# A minibinder against the gpV baseplate protein: the chemistry of one helical interface

Target, phage baseplate assembly protein gpV from the *Rhizobium*/*Agrobacterium* group (possibly one domain of it): MNELRDLLKRIVDAERRMSGMVRSGTVHEVDAENGTIRLMLGGTTEKPFLSPAIPYAQIGGALKLHSPPSIGQQMTIVGTGGDWRQSIAIPMTWSESNPSPGNKGDEHVLTFGPWTISLTGDALTIKGPKVFIDCGGSTFELTGGGLKMVAPDYDFQ

Starting binder, 81 residues: SPPRRYVLPLRFIDENGEEVELNIEFELSDPEEASLALEYFRHAFNVALMMAGSPEEVIEILQEHVDEVAKLLGIEITLRQ

Co-folded model of the target and the binder:
Amino acid sequence: MNELRDLLKRIVDAERRMSGMVRSGTVHEVDAENGTIRLMLGGTTEKPFLSPAIPYAQIGGALKLHSPPSIGQQMTIVGTGGDWRQSIAIPMTWSESNPSPGNKGDEHVLTFGPWTISLTGDALTIKGPKVFIDCGGSTFELTGGGLKMVAPDYDFQ
Amino acid sequence: SPPRRYVLPLRFIDENGEEVELNIEFELSDPEEASLALEYFRHAFNVALMMAGSPEEVIEILQEHVDEVAKLLGIEITLRQ
């Protein structure tokens, strides 16, 4: 009886400690329509051990963001009581396959494909194949081929 | 007191999104010991889910806990899928 009570106390303590830990993996599948991913938690490429479909963290208030994770991205599962169905995946950090786009403390850099957006003390830089600004009745389009501005009125001073 | 049979069903979702059901089965005469064993196995299952790297490992870890309690109580305990 007392030995069984001691076992029970130890397993409850272990469960509590483990519930405060996180588990990480790399993104194996992305369902951007439903806002979920499945992480590779172990196994091999031919026989992976995957999480169930888990929502990925995203800004979703009055300000709404759509920025899905990518295959191979490192993410961490955060959940309650070990139930993955009530968990959420959050981004980790850069990796060898997804290295940092910058290396200086006084710069801020965002990249995606051919796009770079960066801030320094001296400049905001936007680099990419096409910038299009649409304010309903007026447009601005910049490409490698030229600049096109279309508006009902132009006021130069 | 005559022994009574206890069955604890446990369920989890595998890598294919399919439900796996396990059953822990044993007989005990002391209902207080049975209650503690059942409670232990629920927590051990949660720990196995958090530790395992595969569905097979969930079963292996849980089997180790089953074996430990069986030895402690001097009874046979069966883990079935």

## The site

The target offers a helix, from E3 to M18, whose exposed face mixes greasy residues (L4, L7, L8, I11, M18) with charged ones (R5, R10, E15). Beside it lie strand residues R23, R38 and F49 and the loops around K47 to A53 and G82 to R85. The binder lays its helix 1 along the target helix, and its helix 2 reaches L7 and F49. Structures and outcomes alike are model predictions here, and experiments might show something different.

Each trial changes the template, the best design so far, and is judged against it.

## The middle of helix 1, facing I11 and E15

Trial 1 makes two substitutions on binder helix 1, A44I and M51E. In the template, A44 rests against target I11, and M51 against target M18. The likely effect of A44I with M51E is that binding gets much weaker. The template stays, and the model gives neither new side chain a reliable position. One plausible reason is that E51 sets a charge where a greasy side chain met M18.

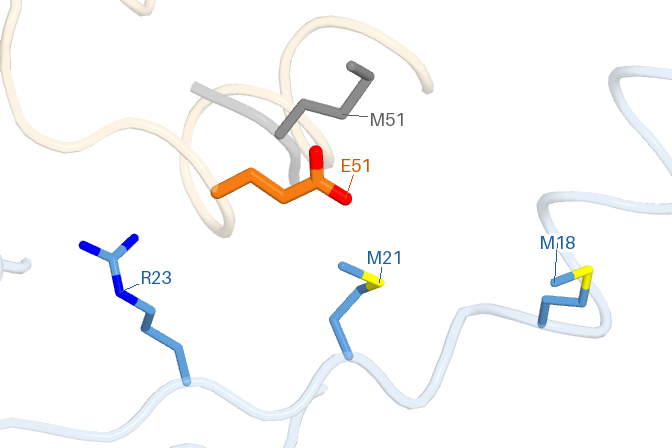
Close-up of M51E near target residues M18, M21 and R23, with the old side chain gray, the new one orange and the target blue. Dashes in these pictures mark polar contacts in a single prediction; a bond that most other predictions lack is treated as absent in the text.

Trial 2 pairs E33Q with A44D. Binder E33 lies over target M1, near the start of helix 1, and A44 again meets I11. The E33Q/A44D variant: no gain, no loss, as modelled. The template is kept. Q33 still covers M1 and D44 still meets I11, though neighbouring E32 loses its contact with M1. Glutamine is nearly the size of glutamate, which may be why the swap is tolerated.

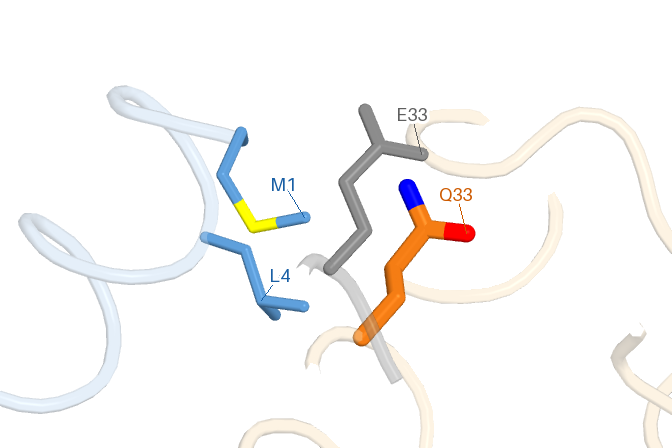
Close-up of E33Q near target residues M1 and L4.

Trial 3 combines E15D, A44K and N46D. Binder E15, in a loop, only just reaches target P48; A44 touches I11; N46 hydrogen-bonds to target E15. Under the E15D/A44K/N46D variant, interaction with the target is predicted to be strongly disfavoured. The template stands, and none of the three new residues is placed with confidence. D46 would bring a negative charge towards the negative target E15, a likely but unisolated cause.

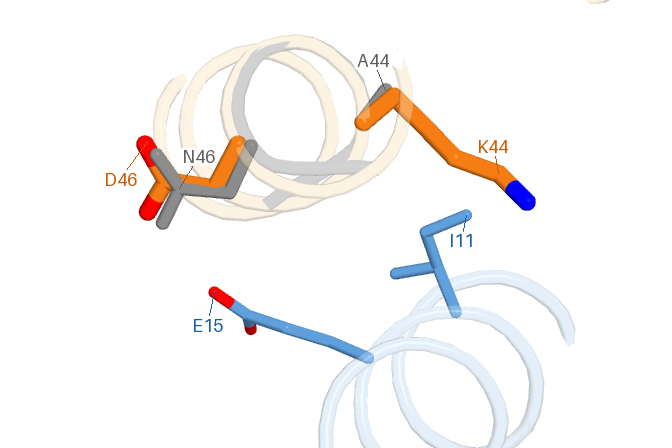
Close-up of N46D and A44K near target residues I11 and E15, with the variant laid onto the earlier design's pose.

Trial 4 tests H43M and H65W. Binder H43 lies against target I11, V12 and E15 and hydrogen-bonds to E15; H65, on helix 2, makes only slight contact with I11. The likely effect of H43M with H65W is that binding gets much weaker. Neither substitution is carried forward, and the new contacts cannot be read reliably. Methionine cannot replace histidine's hydrogen bond to E15, which may contribute.

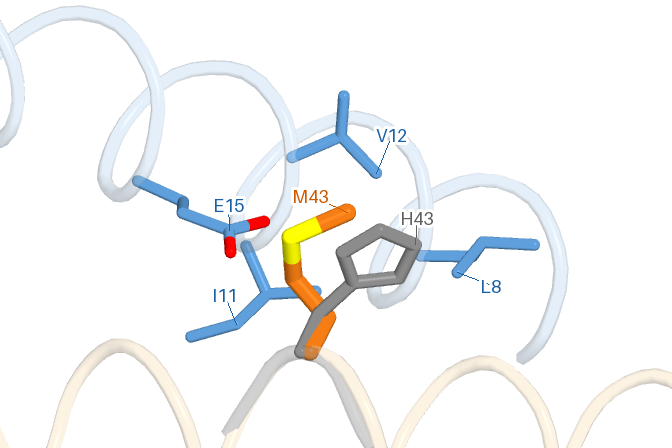
Close-up of H43M near target residues L8, I11, V12 and E15, with the variant laid onto the earlier design's pose.

Trial 5 returns to that histidine with H43Y, joined by M50L and A70S. M50 touches target E15 and M18, while its backbone hydrogen-bonds to R23; A70 has no lasting target contact. The H43Y/M50L/A70S variant: a drop, predicted to bind the target far worse. The template is unchanged, and the predicted pose is too uncertain to show what replaces the old contacts. Histidine can carry a positive charge towards E15 and tyrosine cannot, but this is only one possible factor.

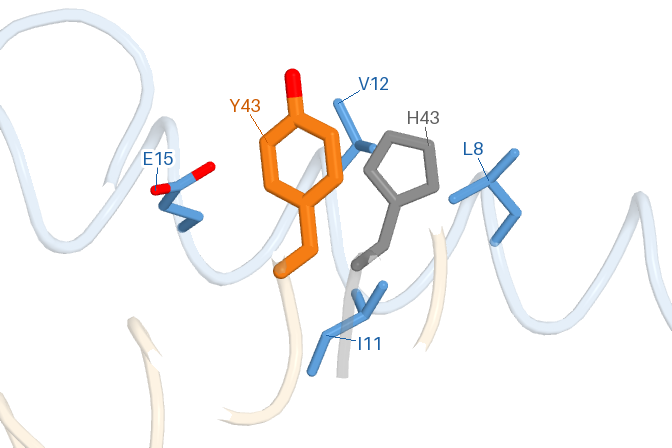
Close-up of H43Y near target residues L8, I11, V12 and E15.

## The first turns of helix 1, facing M1 to I11

Trial 6 brings E32F, Y40E and G53S. Binder E32 touches M1 and forms a salt bridge with target R5; Y40 covers L7, L8 and I11; G53, in the loop after helix 1, lies at the margin of R23 and F49. Under the E32F/Y40E/G53S variant, interaction with the target is predicted to be strongly disfavoured. The template remains, with no dependable placement for the new residues. E40 would set a charge against three greasy target residues, a probable part of the loss.

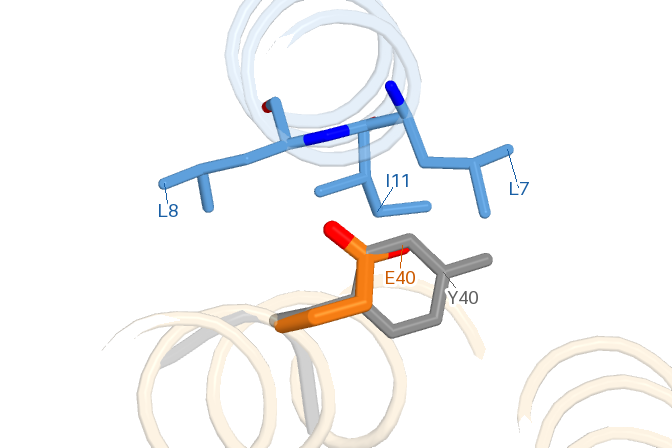
Close-up of Y40E near target residues L7, L8 and I11, with the variant laid onto the earlier design's pose.

Trial 7 exchanges greasy or aromatic residues for others: L36Y, Y40L and M50F. L36 sits against target L4 and R5, Y40 against L7, L8 and I11, and M50 near E15 and M18. The likely effect of L36Y, Y40L and M50F together is that binding gets weaker, though less drastically than in the trial before. The template holds. The model commits to no pose, and the contacts do not say which exchange matters.

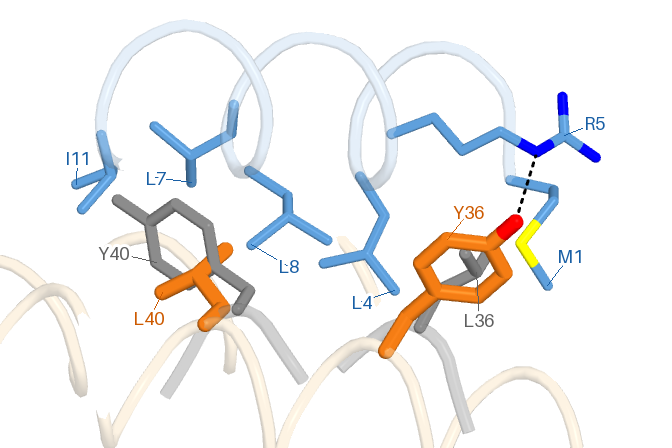
Close-up of L36Y and Y40L near target residues M1, L4, R5, L7, L8 and I11.

Trial 8 introduces two positive residues, E39K and H43R. Binder E39 touches target L8, and H43 has the contacts with I11, V12 and E15 described above. The E39K/H43R variant: no gain, no loss, by prediction. The template therefore keeps E39 and H43. K39 still lies along L8, and R43 exchanges the hydrogen bond to E15 for a salt bridge. Arginine's positive charge suits E15, but the pair as a whole earns no predicted advantage.

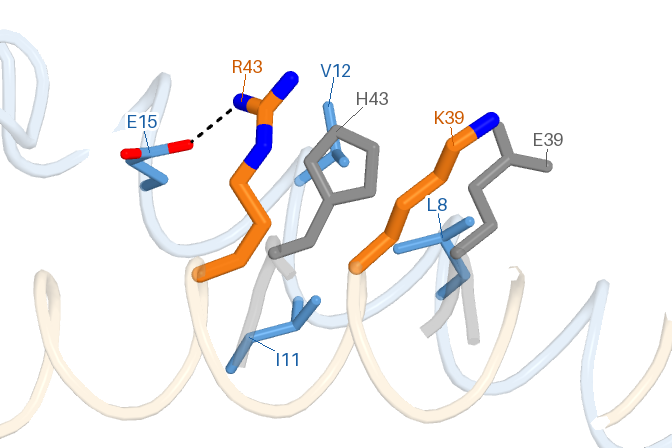
Close-up of H43R and E39K near target residues L8, I11, V12 and E15.

Trial 9 joins E33I to A44E. Binder E33 covers target M1, and A44 meets I11. Under the E33I/A44E variant, interaction with the target is predicted to be strongly disfavoured. Both substitutions are set aside. No trustworthy contacts emerge for I33 or E44, so the size of the loss goes unexplained, particularly as E33Q with A44D is tolerated.

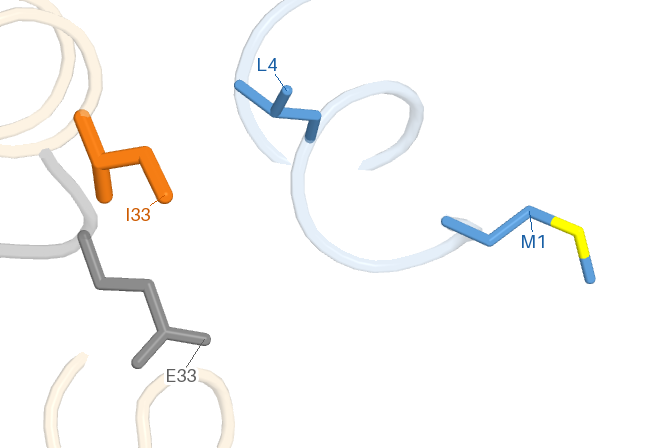
Close-up of E33I near target residues M1 and L4.

## The far end of helix 1, facing R23 and the W84 loop

Trial 10 makes H43R again, now with L49E. H43 has its familiar contacts; L49, near the end of helix 1, comes only marginally close to target R23. The likely effect of H43R with L49E is that binding gets stronger. Both enter the template. R43 forms a salt bridge with target E15, and E49 forms one with R85 while also touching W84. Paired opposite charges are a reasonable explanation. H43R brought no gain beside E39K, which makes L49E of interest, but neither is tested alone.

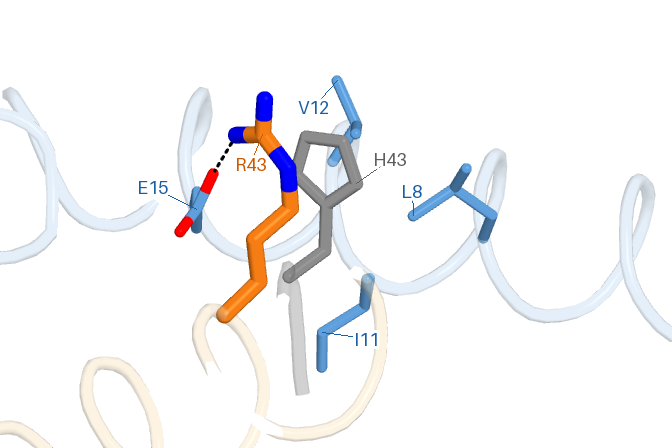
Close-up of H43R near target residues L8, I11, V12 and E15.

Trial 11 changes I13E, A44V and M50E. I13, on binder strand 1, lies against target L50, S51 and P52; A44 touches I11; M50 now sits by T80, G82 and W84. The I13E/A44V/M50E variant: a drop, predicted to bind the target far worse. The template keeps all three original residues. The new arrangement is unresolved, but two greasy contact residues become charged, which may be costly.

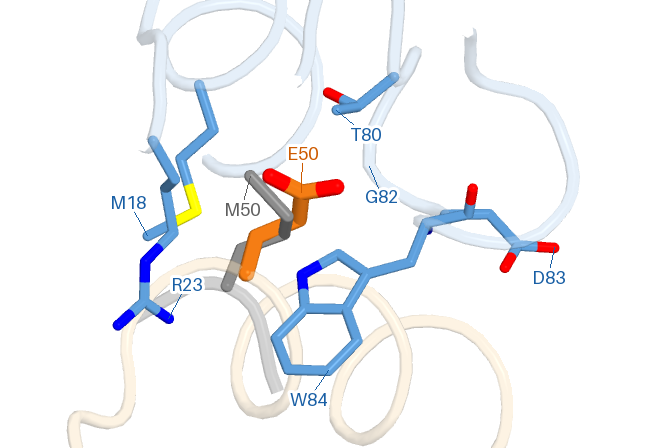
Close-up of M50E near target residues M18, R23, T80, G82, D83 and W84, with the variant laid onto the earlier design's pose.

Trial 12 repeats M50E beside V47K. V47 fits against target I11, E15 and M18, and M50 is placed as before. Under the V47K/M50E variant, interaction with the target is predicted to be strongly disfavoured. The template is retained, again without a reliable pose for the new residues. Both substitutions put charge in place of a greasy side chain, the likeliest common thread.

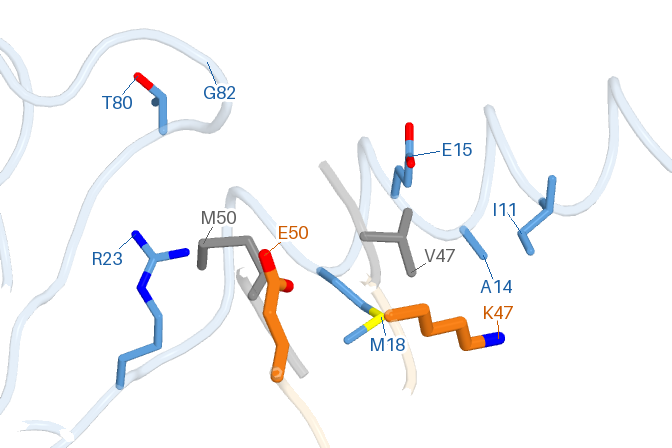
Close-up of V47K and M50E near target residues I11, A14, E15, M18, R23, T80 and G82.

## Strand 1, the loops and helix 2

Trial 13 combines R11P and N46L. Binder R11, on strand 1, touches target R85 and hydrogen-bonds to it through its backbone, but brings two positive charges close together; N46 rests on G82. The likely effect of R11P with N46L is that binding gets stronger. Both join the template. P11 keeps the backbone hydrogen bond, and L46 shifts to D83. Relief of the repulsion at R85 may help, though N46L could contribute too.

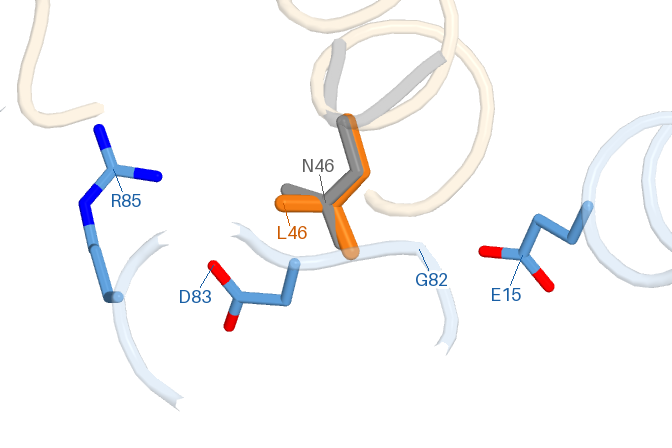
Close-up of N46L near target residues E15, G82, D83 and R85.

Trial 14 tests A52Q and E68M. A52, in the loop after helix 1, hydrogen-bonds to target R23 through its backbone; E68, on helix 2, touches L7 and forms a salt bridge with R10. The A52Q/E68M variant: a drop, predicted to bind the target far worse. The template stays as it was. Q52 is left with only slight contact at R23, and M68 keeps L7 but, being uncharged, loses the salt bridge to R10, a likely share of the cost.

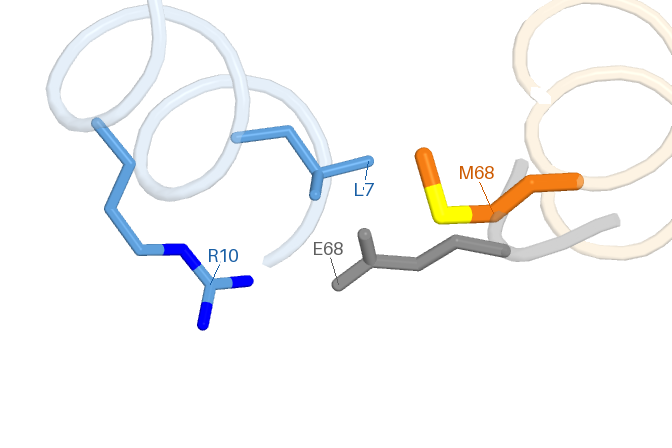
Close-up of E68M near target residues L7 and R10.

Trial 15 makes I13E, A44V and V47M. I13 now lies against target P52, A44 against I11, and V47 against I11, E15 and M18. Under the I13E/A44V/V47M variant, interaction with the target is predicted to be strongly disfavoured. None is adopted. E13 gains a salt bridge with R38, V44 still meets I11, and M47 even adds A14; meanwhile, the backbone hydrogen bonds from P11 to R85 and from G17 to R38 disappear. Those losses may outweigh the gains.

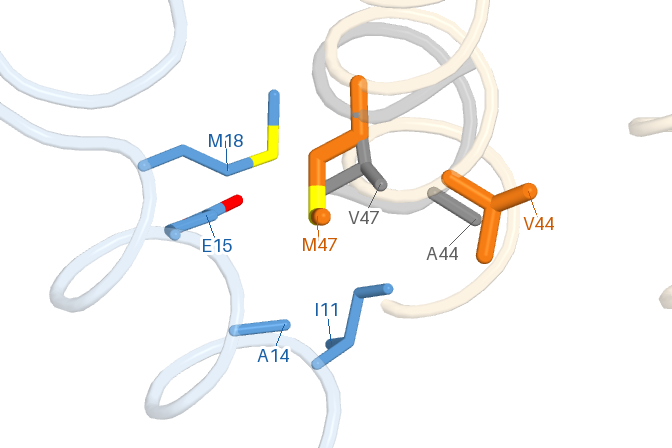
Close-up of V47M and A44V near target residues I11, A14, E15 and M18.

Trial 16 makes E15Y, N23P and P55V. Binder E15 touches target K47, N23 on strand 2 has no lasting target contact, and P55 on helix 2 meets F49. The likely effect of E15Y, N23P and P55V together is that binding gets stronger. All three enter the template. Y15 covers P48 as well as K47, and V55 keeps F49. Tyrosine's larger surface may help, but the trial does not separate the three.

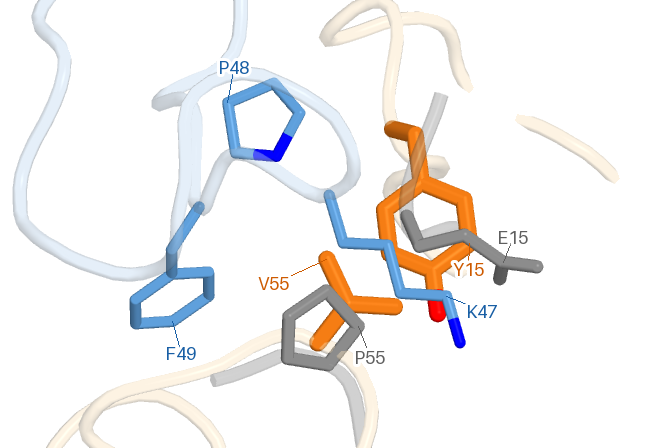
Close-up of E15Y and P55V near target residues K47, P48 and F49.

## The finished interface

The best design is the template after trial 16, carrying R11P, E15Y, N23P, H43R, N46L, L49E and P55V. It is predicted to bind far better than the starting binder.

Final binder: SPPRRYVLPLPFIDYNGEEVELPIEFELSDPEEASLALEYFRRAFLVAEMMAGSVEEVIEILQEHVDEVAKLLGIEITLRQ

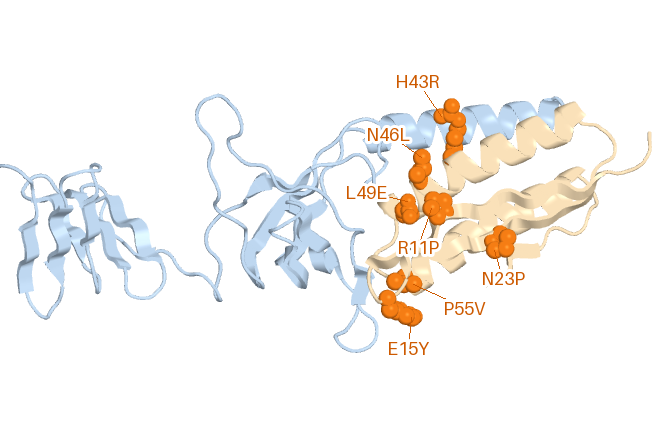
The whole final complex, with the target pale blue, the binder pale orange and the side chains that differ from the start shown as orange spheres.

## What this target wants from a binder

The predictions favor a helix whose greasy residues follow the target's own. L36, Y40, V47, M50 and M51 line the stretch from L4 to M18 and on towards G82, and every trial that replaces one of them fares worse, though always in company. Charge in place of Y40, V47, M50 or M51 looks especially unwise. A44 sits close to I11: only aspartate is tolerated there, while isoleucine, valine, lysine and glutamate all appear in losing combinations.

Around this core, charges should oppose the target's. Arginine at 43 suits target E15, glutamate at 49 suits R85, and glutamate at 68 suits R10; an acid at 46, near target E15, is best avoided. At the edges, the predictions favor a proline at 11 over an arginine facing R85, a greasy residue at 13, a tyrosine at 15 over K47 and P48, and a small greasy residue at 55 against F49. Because substitutions were always combined, these are preferences to test singly, not settled rules.